Side-chain recognition between a minibinder and a DUF3768 protein

The target was a DUF3768 domain-containing protein from Sphingomonadales, and the sequence used may represent a single domain of it. Its site centred on a helix with exposed nonpolar side chains, bordered by loops, a strand and several charged residues.

Target sequence: MLTEPIARAEQIAKLNDRARSGFDPSARIMFTRGCLDAFCSGDTQSGLVAQAELIKTMRRHSFEEDAYGERDFGAFTFRGEKVFFKVEYYDLNLEYGSEDPADASITARVVTIMLASEY

Starting minibinder, 63 residues: GYDAGYEYTLLGNYLVAYPRRGLDDDAVVYVYDIEEEKLYAMTWREFKERMPEEAEEILEARR

Binding was never measured, and every structure and outcome described here was computed by structure prediction.

The starting binder laid its strands against the target helix, covering the target's Leu48, Val49, Ala52 and Ile55 and forming a salt bridge with its Lys56. Each mutant was made from the best design so far, called the current lead, and compared with it. All edits were in the binder.

The first mutant carried phenylalanine in place of Tyr2, serine in place of Tyr8, proline in place of Leu10 and phenylalanine in place of Leu39, and the modelled interface improved. Residue 2 left the target's Leu36 and Cys40 for its Thr44, Gly47, Leu48 and Gln51. The serine hydrogen-bonded to target Gln51, where tyrosine had packed, and the proline retained target Ile29 and Ile55 but lost Arg59. The ring at position 39 added contact with target Leu48. No single edit could be credited, and all four passed into the current lead.

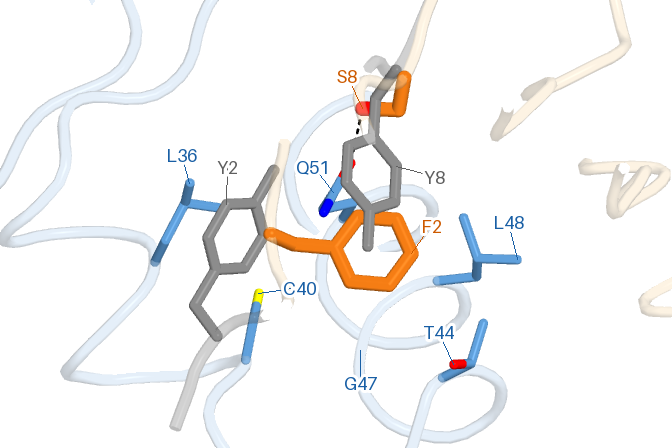
Phenylalanine in place of Tyr2 and serine in place of Tyr8 near target Cys40, Thr44, Leu48 and Gln51, with the old binder laid onto the new pose, old side chains gray, new ones orange and target residues blue. Here and below, any dashes link polar atoms that lie close in one sampled model; the text follows the consensus of the predictions, so the two can differ.

With proline in place of Leu15, phenylalanine in place of Tyr30, glutamate in place of Tyr32 and isoleucine in place of Glu37, the modelled interface deteriorated sharply. The binder could no longer be placed reliably. In the lead, the first three positions had covered the target helix from Thr44 to Ala52, and the fourth had paired with target Lys56. A proline within a strand, a charge against nonpolar surface and a lost salt bridge were all plausible causes.

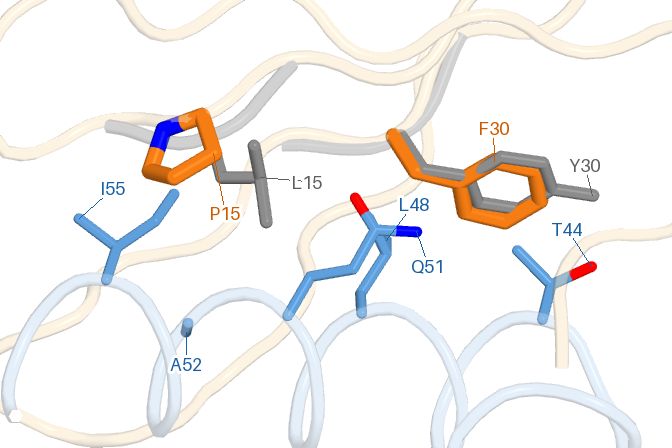
Phenylalanine in place of Tyr30 and proline in place of Leu15, laid onto the earlier pose beside target Thr44, Leu48, Gln51 and Ala52.

Arginine in place of Leu15, on its own, was predicted to be severely damaging. The leucine had rested against the target's Leu48, Gln51 and Ala52, whereas the mutant had no dependable binding geometry. This central, largely nonpolar patch probably could not accommodate a long side chain whose charge needs water or an acidic partner.

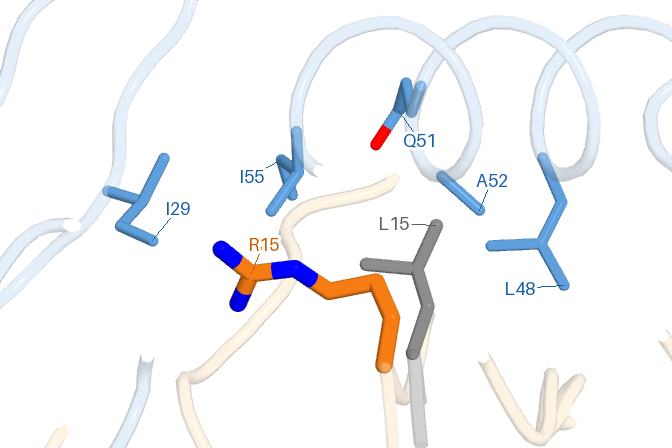
Arginine in place of Leu15, with target Ile29, Leu48, Gln51, Ala52 and Ile55.

Leucine in place of Gly12 improved the modelled interface greatly, and this mutant became the current lead. The loop glycine had offered only a backbone hydrogen bond to target Arg59, while leucine reached target Gly22. Elsewhere, binder Asp3 gained packing and a backbone hydrogen bond with target Gly42, and binder Pro10 lost target Ile55. A glycine in the target leaves its backbone accessible, and covering that surface may have helped anchor the binder's loop.

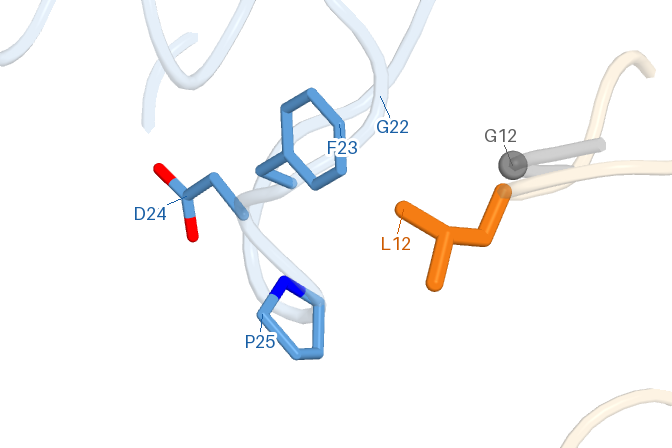
Leucine in place of Gly12 beside target Gly22, Phe23, Asp24 and Pro25, with the old binder laid onto the new pose.

Proline in place of Phe39 was predicted to be damaging. The ring had spanned the target's Gln45, Leu48 and Val49, of which proline kept only Gln45, and the salt bridge from binder Glu60 to target Arg28 also disappeared. Proline covers less surface and lacks the amide hydrogen used in strand pairing, so both packing and the sheet may have suffered.

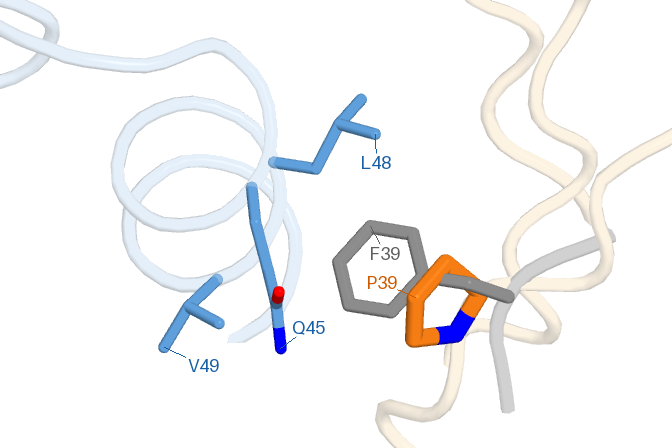
Proline in place of Phe39, with target Gln45, Leu48 and Val49.

Arginine in place of Glu57, in the binder's second helix, was predicted to be advantageous and was carried forward. Glutamate had formed a salt bridge with target Arg28. Arginine instead lay against that residue and hydrogen-bonded to the backbone of target Pro25 and Ala27, while binder Asn13 gained a hydrogen bond to target Arg59. Arginine's reach and hydrogen-bond donors suit exposed carbonyls, which apparently outweighed bringing two positive charges together.

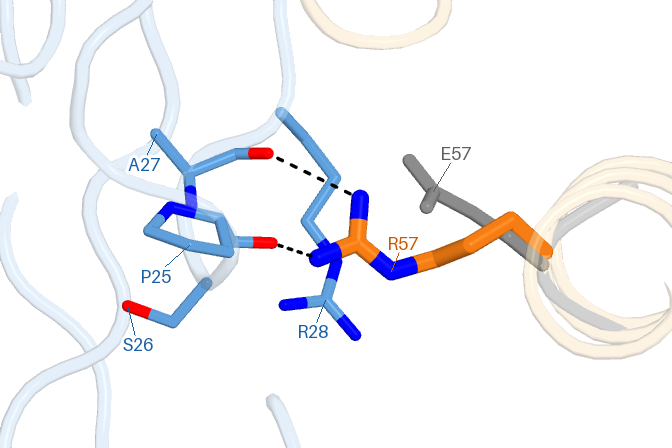
Arginine in place of Glu57, with target Pro25, Ser26, Ala27 and Arg28.

The next mutant combined valine in place of Ala17, phenylalanine in place of Tyr30, lysine in place of Glu37 and isoleucine in place of Glu60, and the modelled interface deteriorated greatly. No trustworthy pose emerged. In the lead, the alanine had touched target Leu48, the tyrosine had grazed target Thr44 and Leu48, and the glutamates had paired with target Lys56 and Arg28. Removing both salt bridges may have been costly, although crowding by valine could also have contributed.

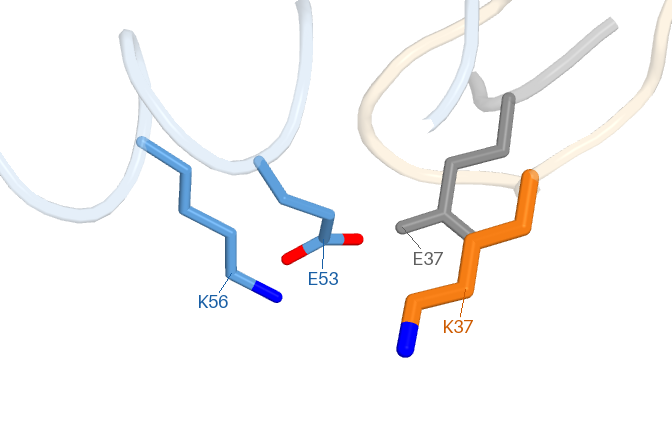
Lysine in place of Glu37, with target Glu53 and Lys56.

With glutamate in place of Tyr6 and isoleucine in place of Leu15, the modelled interface improved, and both edits entered the current lead. Tyrosine had scarcely reached target Thr44, whereas glutamate packed against it and formed a hydrogen bond, as suits a carboxylate beside a threonine. Isoleucine preserved the contacts with target Leu48, Gln51 and Ala52 and added Ile55. Binder Asn13 lost its bond to target Arg59. Either edit, or both, could have supplied the gain.

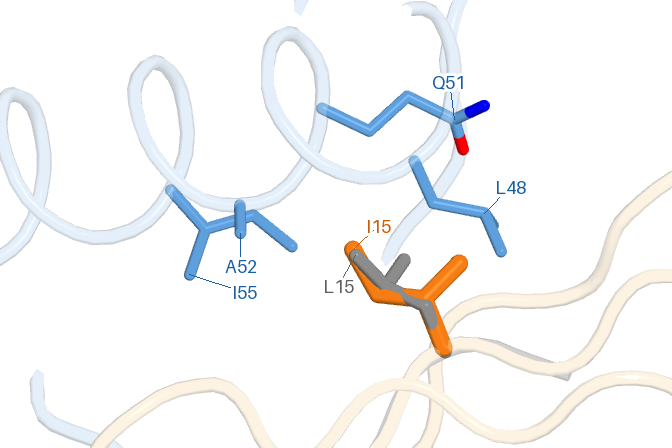
Isoleucine in place of Leu15, with target Leu48, Gln51, Ala52 and Ile55.

Leucine in place of Phe2, together with phenylalanine in place of Tyr30, was predicted to be tolerated, leaving the current lead unchanged. Residue 2 exchanged its packing against target Thr44, Gly47 and Leu48 for glancing contacts nearby. Residue 30 still met target Thr44, suggesting that its hydroxyl contributed little.

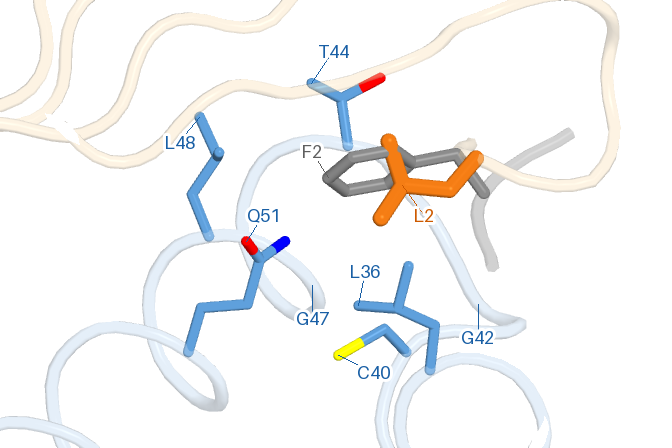
Leucine in place of Phe2, with target Leu36, Cys40, Gly42, Thr44, Gly47, Leu48 and Gln51.

Valine in place of Glu6 and tyrosine in place of Arg57 were together predicted to be damaging. Valine lost the hydrogen bond to target Thr44 and only brushed it. Tyrosine remained against target Arg28 but made neither of the backbone bonds to target Pro25 and Ala27. The loss of polar contacts was a likely explanation, though it could not be apportioned between the edits.

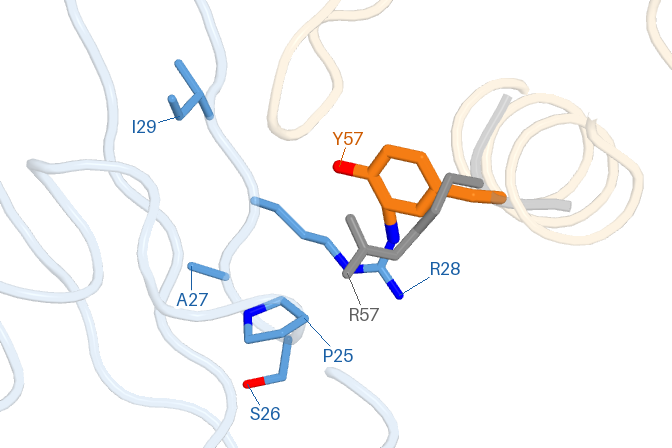
Tyrosine in place of Arg57, with target Pro25, Ala27, Arg28 and Ile29.

Another mutant had tyrosine in place of Glu6, serine in place of both Pro10 and Phe39, and valine in place of Arg57, and its modelled interface deteriorated severely. The hydrogen bonds from positions 6 and 57 again vanished. Binder Ser10 kept target Ile29 but not Phe31, which the lead's proline by then contacted. Binder Ser39 hydrogen-bonded to target Gln45 but lost Leu48. That new bond apparently could not offset losses spread across the site.

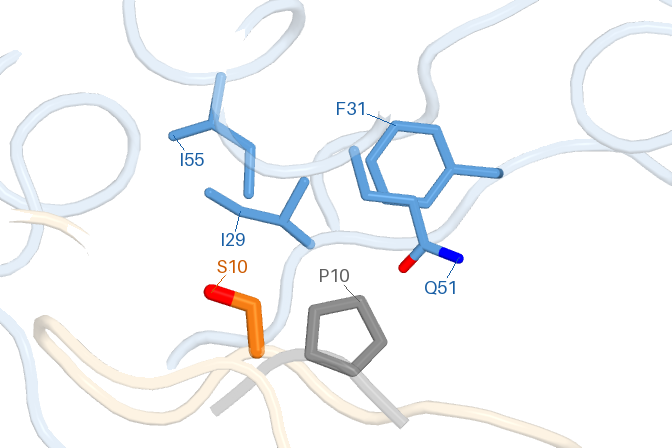
Serine in place of Pro10, with target Ile29, Phe31, Gln51 and Ile55.

Asparagine in place of Tyr32 was predicted to be damaging. The ring had covered the target's Leu48, Val49 and Ala52, while asparagine reached only Leu48, packing against it and bonding to its backbone. Binder Glu35 gained contact with target Lys56 and a salt bridge to target Arg59. Nonpolar coverage of the helix seemed to be worth more than these additions.

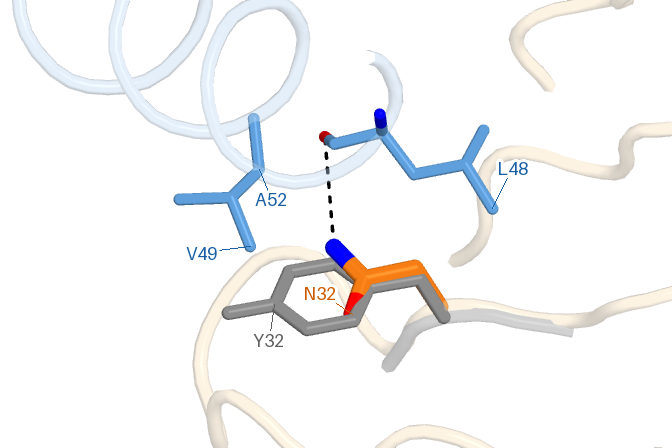
Asparagine in place of Tyr32, with target Leu48, Val49 and Ala52.

With phenylalanine in place of Leu12 and leucine in place of Tyr32, the modelled interface held steady, and the current lead was retained. Phenylalanine kept the lead's contact with target Gly22 and backbone bond to target Arg59, and added target Pro25. Leucine stayed on target Leu48 and Val49 but lost Ala52. Both positions appeared to accept another sizeable hydrophobic residue, although opposing effects could have cancelled.

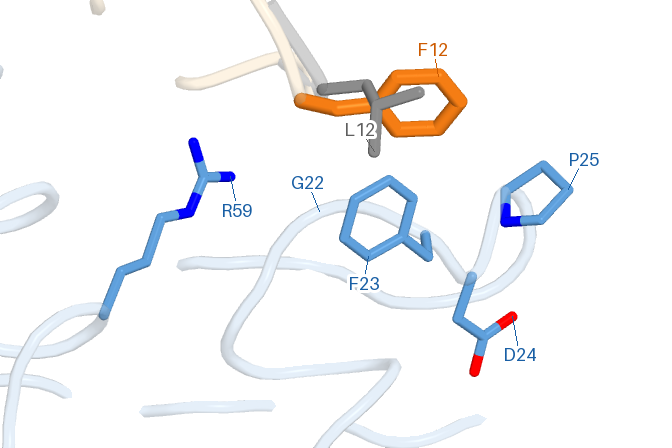
Phenylalanine in place of Leu12, with target Gly22, Phe23, Pro25 and Arg59.

Asparagine in place of Glu60 made the modelled interface deteriorate. The salt bridge to target Arg28 gave way to a marginal contact, and binder Arg57 also lost its packing there. The glutamate may have served both to hold the target's arginine and to offset its repulsion of the binder's, which a shorter, neutral amide would do poorly.

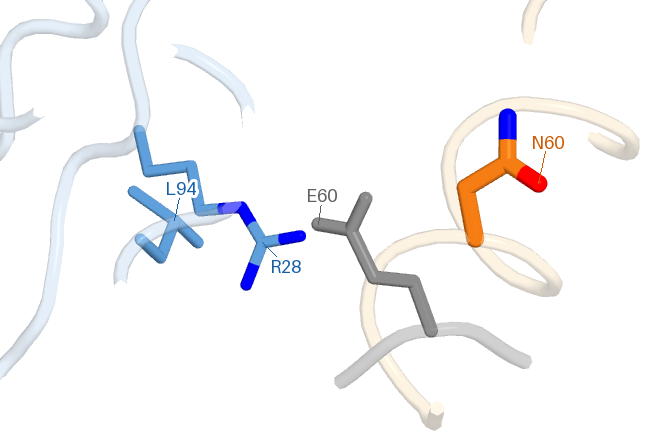
Asparagine in place of Glu60, with target Arg28 and Leu94.

Aspartate in place of Glu6, paired with alanine in place of Pro10, was predicted to be damaging. Aspartate preserved the charge but lost the hydrogen bond to target Thr44, and alanine kept target Ile29 while losing Phe31. Both side chains were smaller than those they replaced, so insufficient reach at either position could have been responsible.

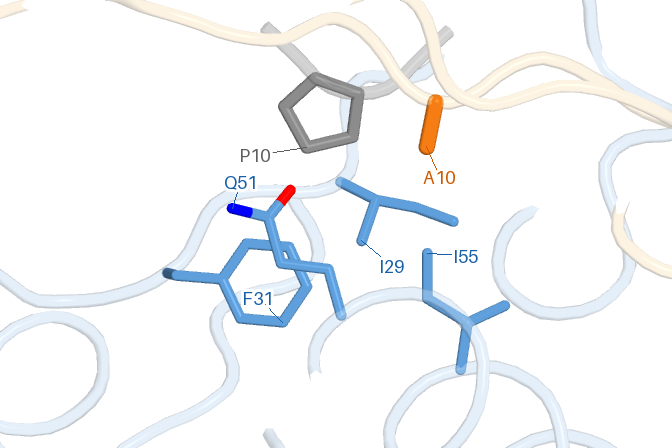
Alanine in place of Pro10, with target Ile29, Phe31, Gln51 and Ile55.

Leucine in place of Phe2, this time alone, was predicted to be tolerated and was not carried forward. It kept target Gly47, gave up target Thr44 and Leu48, and formed a backbone hydrogen bond with target Cys40. This end of the binder seemed able to settle in several comparable arrangements.

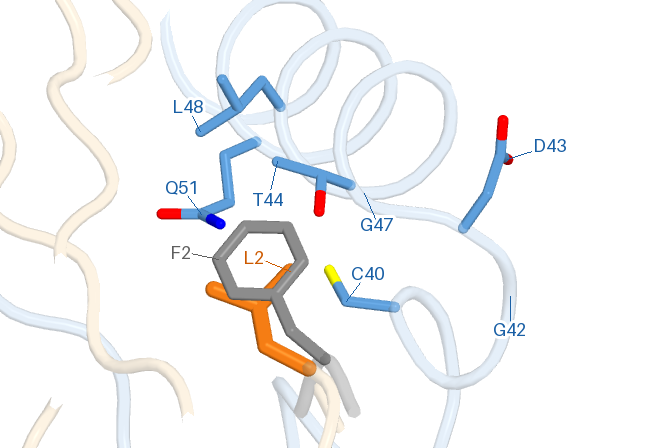
Leucine in place of Phe2, with target Cys40, Thr44, Gly47 and Leu48.

Glutamate in place of Gly1 and valine in place of Ile15 left the modelled interface about the same, so the current lead stood. Residue 1, which had skimmed target Gly42, now also skimmed target Asp43 and Thr44. Valine retained target Leu48, Gln51 and Ala52 but lost Ile55, suggesting that this extra contact was dispensable.

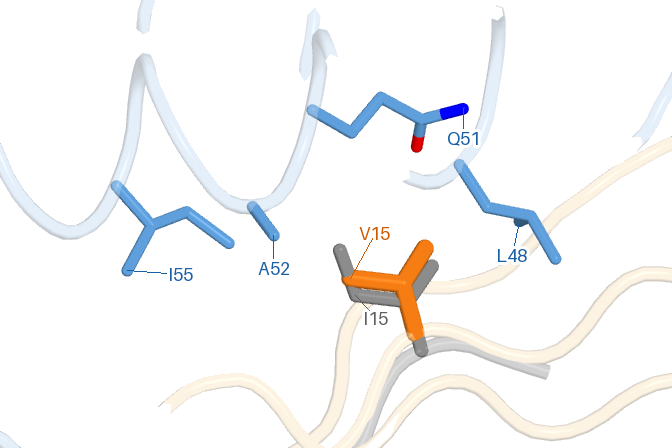
Valine in place of Ile15, with target Leu48, Gln51, Ala52 and Ile55.

The best design overall was the eighth mutant, which differed from the start in carrying Phe2, Glu6, Ser8, Pro10, Leu12, Ile15, Phe39 and Arg57. Its modelled interface was greatly improved over the starting one and was predicted with confidence.

Final sequence: GFDAGEESTPLLNYIVAYPRRGLDDDAVVYVYDIEEEKFYAMTWREFKERMPEEAERILEARR

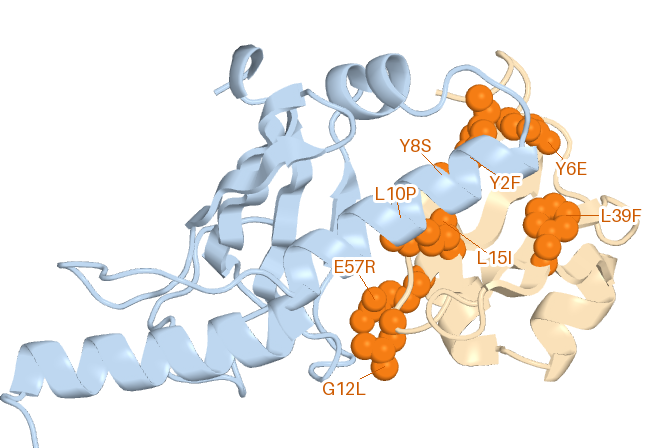
The whole final complex, with the target pale blue, the binder pale orange and the side chains that differ from the start as orange spheres.

The predictions favored a binder that covered the target helix around Leu48, Val49 and Ala52 with nonpolar side chains: an aliphatic residue at position 15 and sizeable hydrophobic ones at 32 and 39. A bulky hydrophobic residue at position 12, against target Gly22, gave the largest gain from a single edit. Proline at 10, against target Ile29 and Phe31, was supported only by combined edits, while position 2 accepted leucine as readily as phenylalanine.

Around that core, the predictions favored arginine at 57 for the backbone of target Pro25 and Ala27, accompanied by glutamate at 60 for target Arg28. Glutamate at 6, serine at 8 and glutamate at 37 supplied partners for target Thr44, Gln51 and Lys56, respectively, though none was tested alone. The edits to avoid were those that put a charge at position 15, proline at 39 or a small polar residue at 32, or that removed the acid at 60.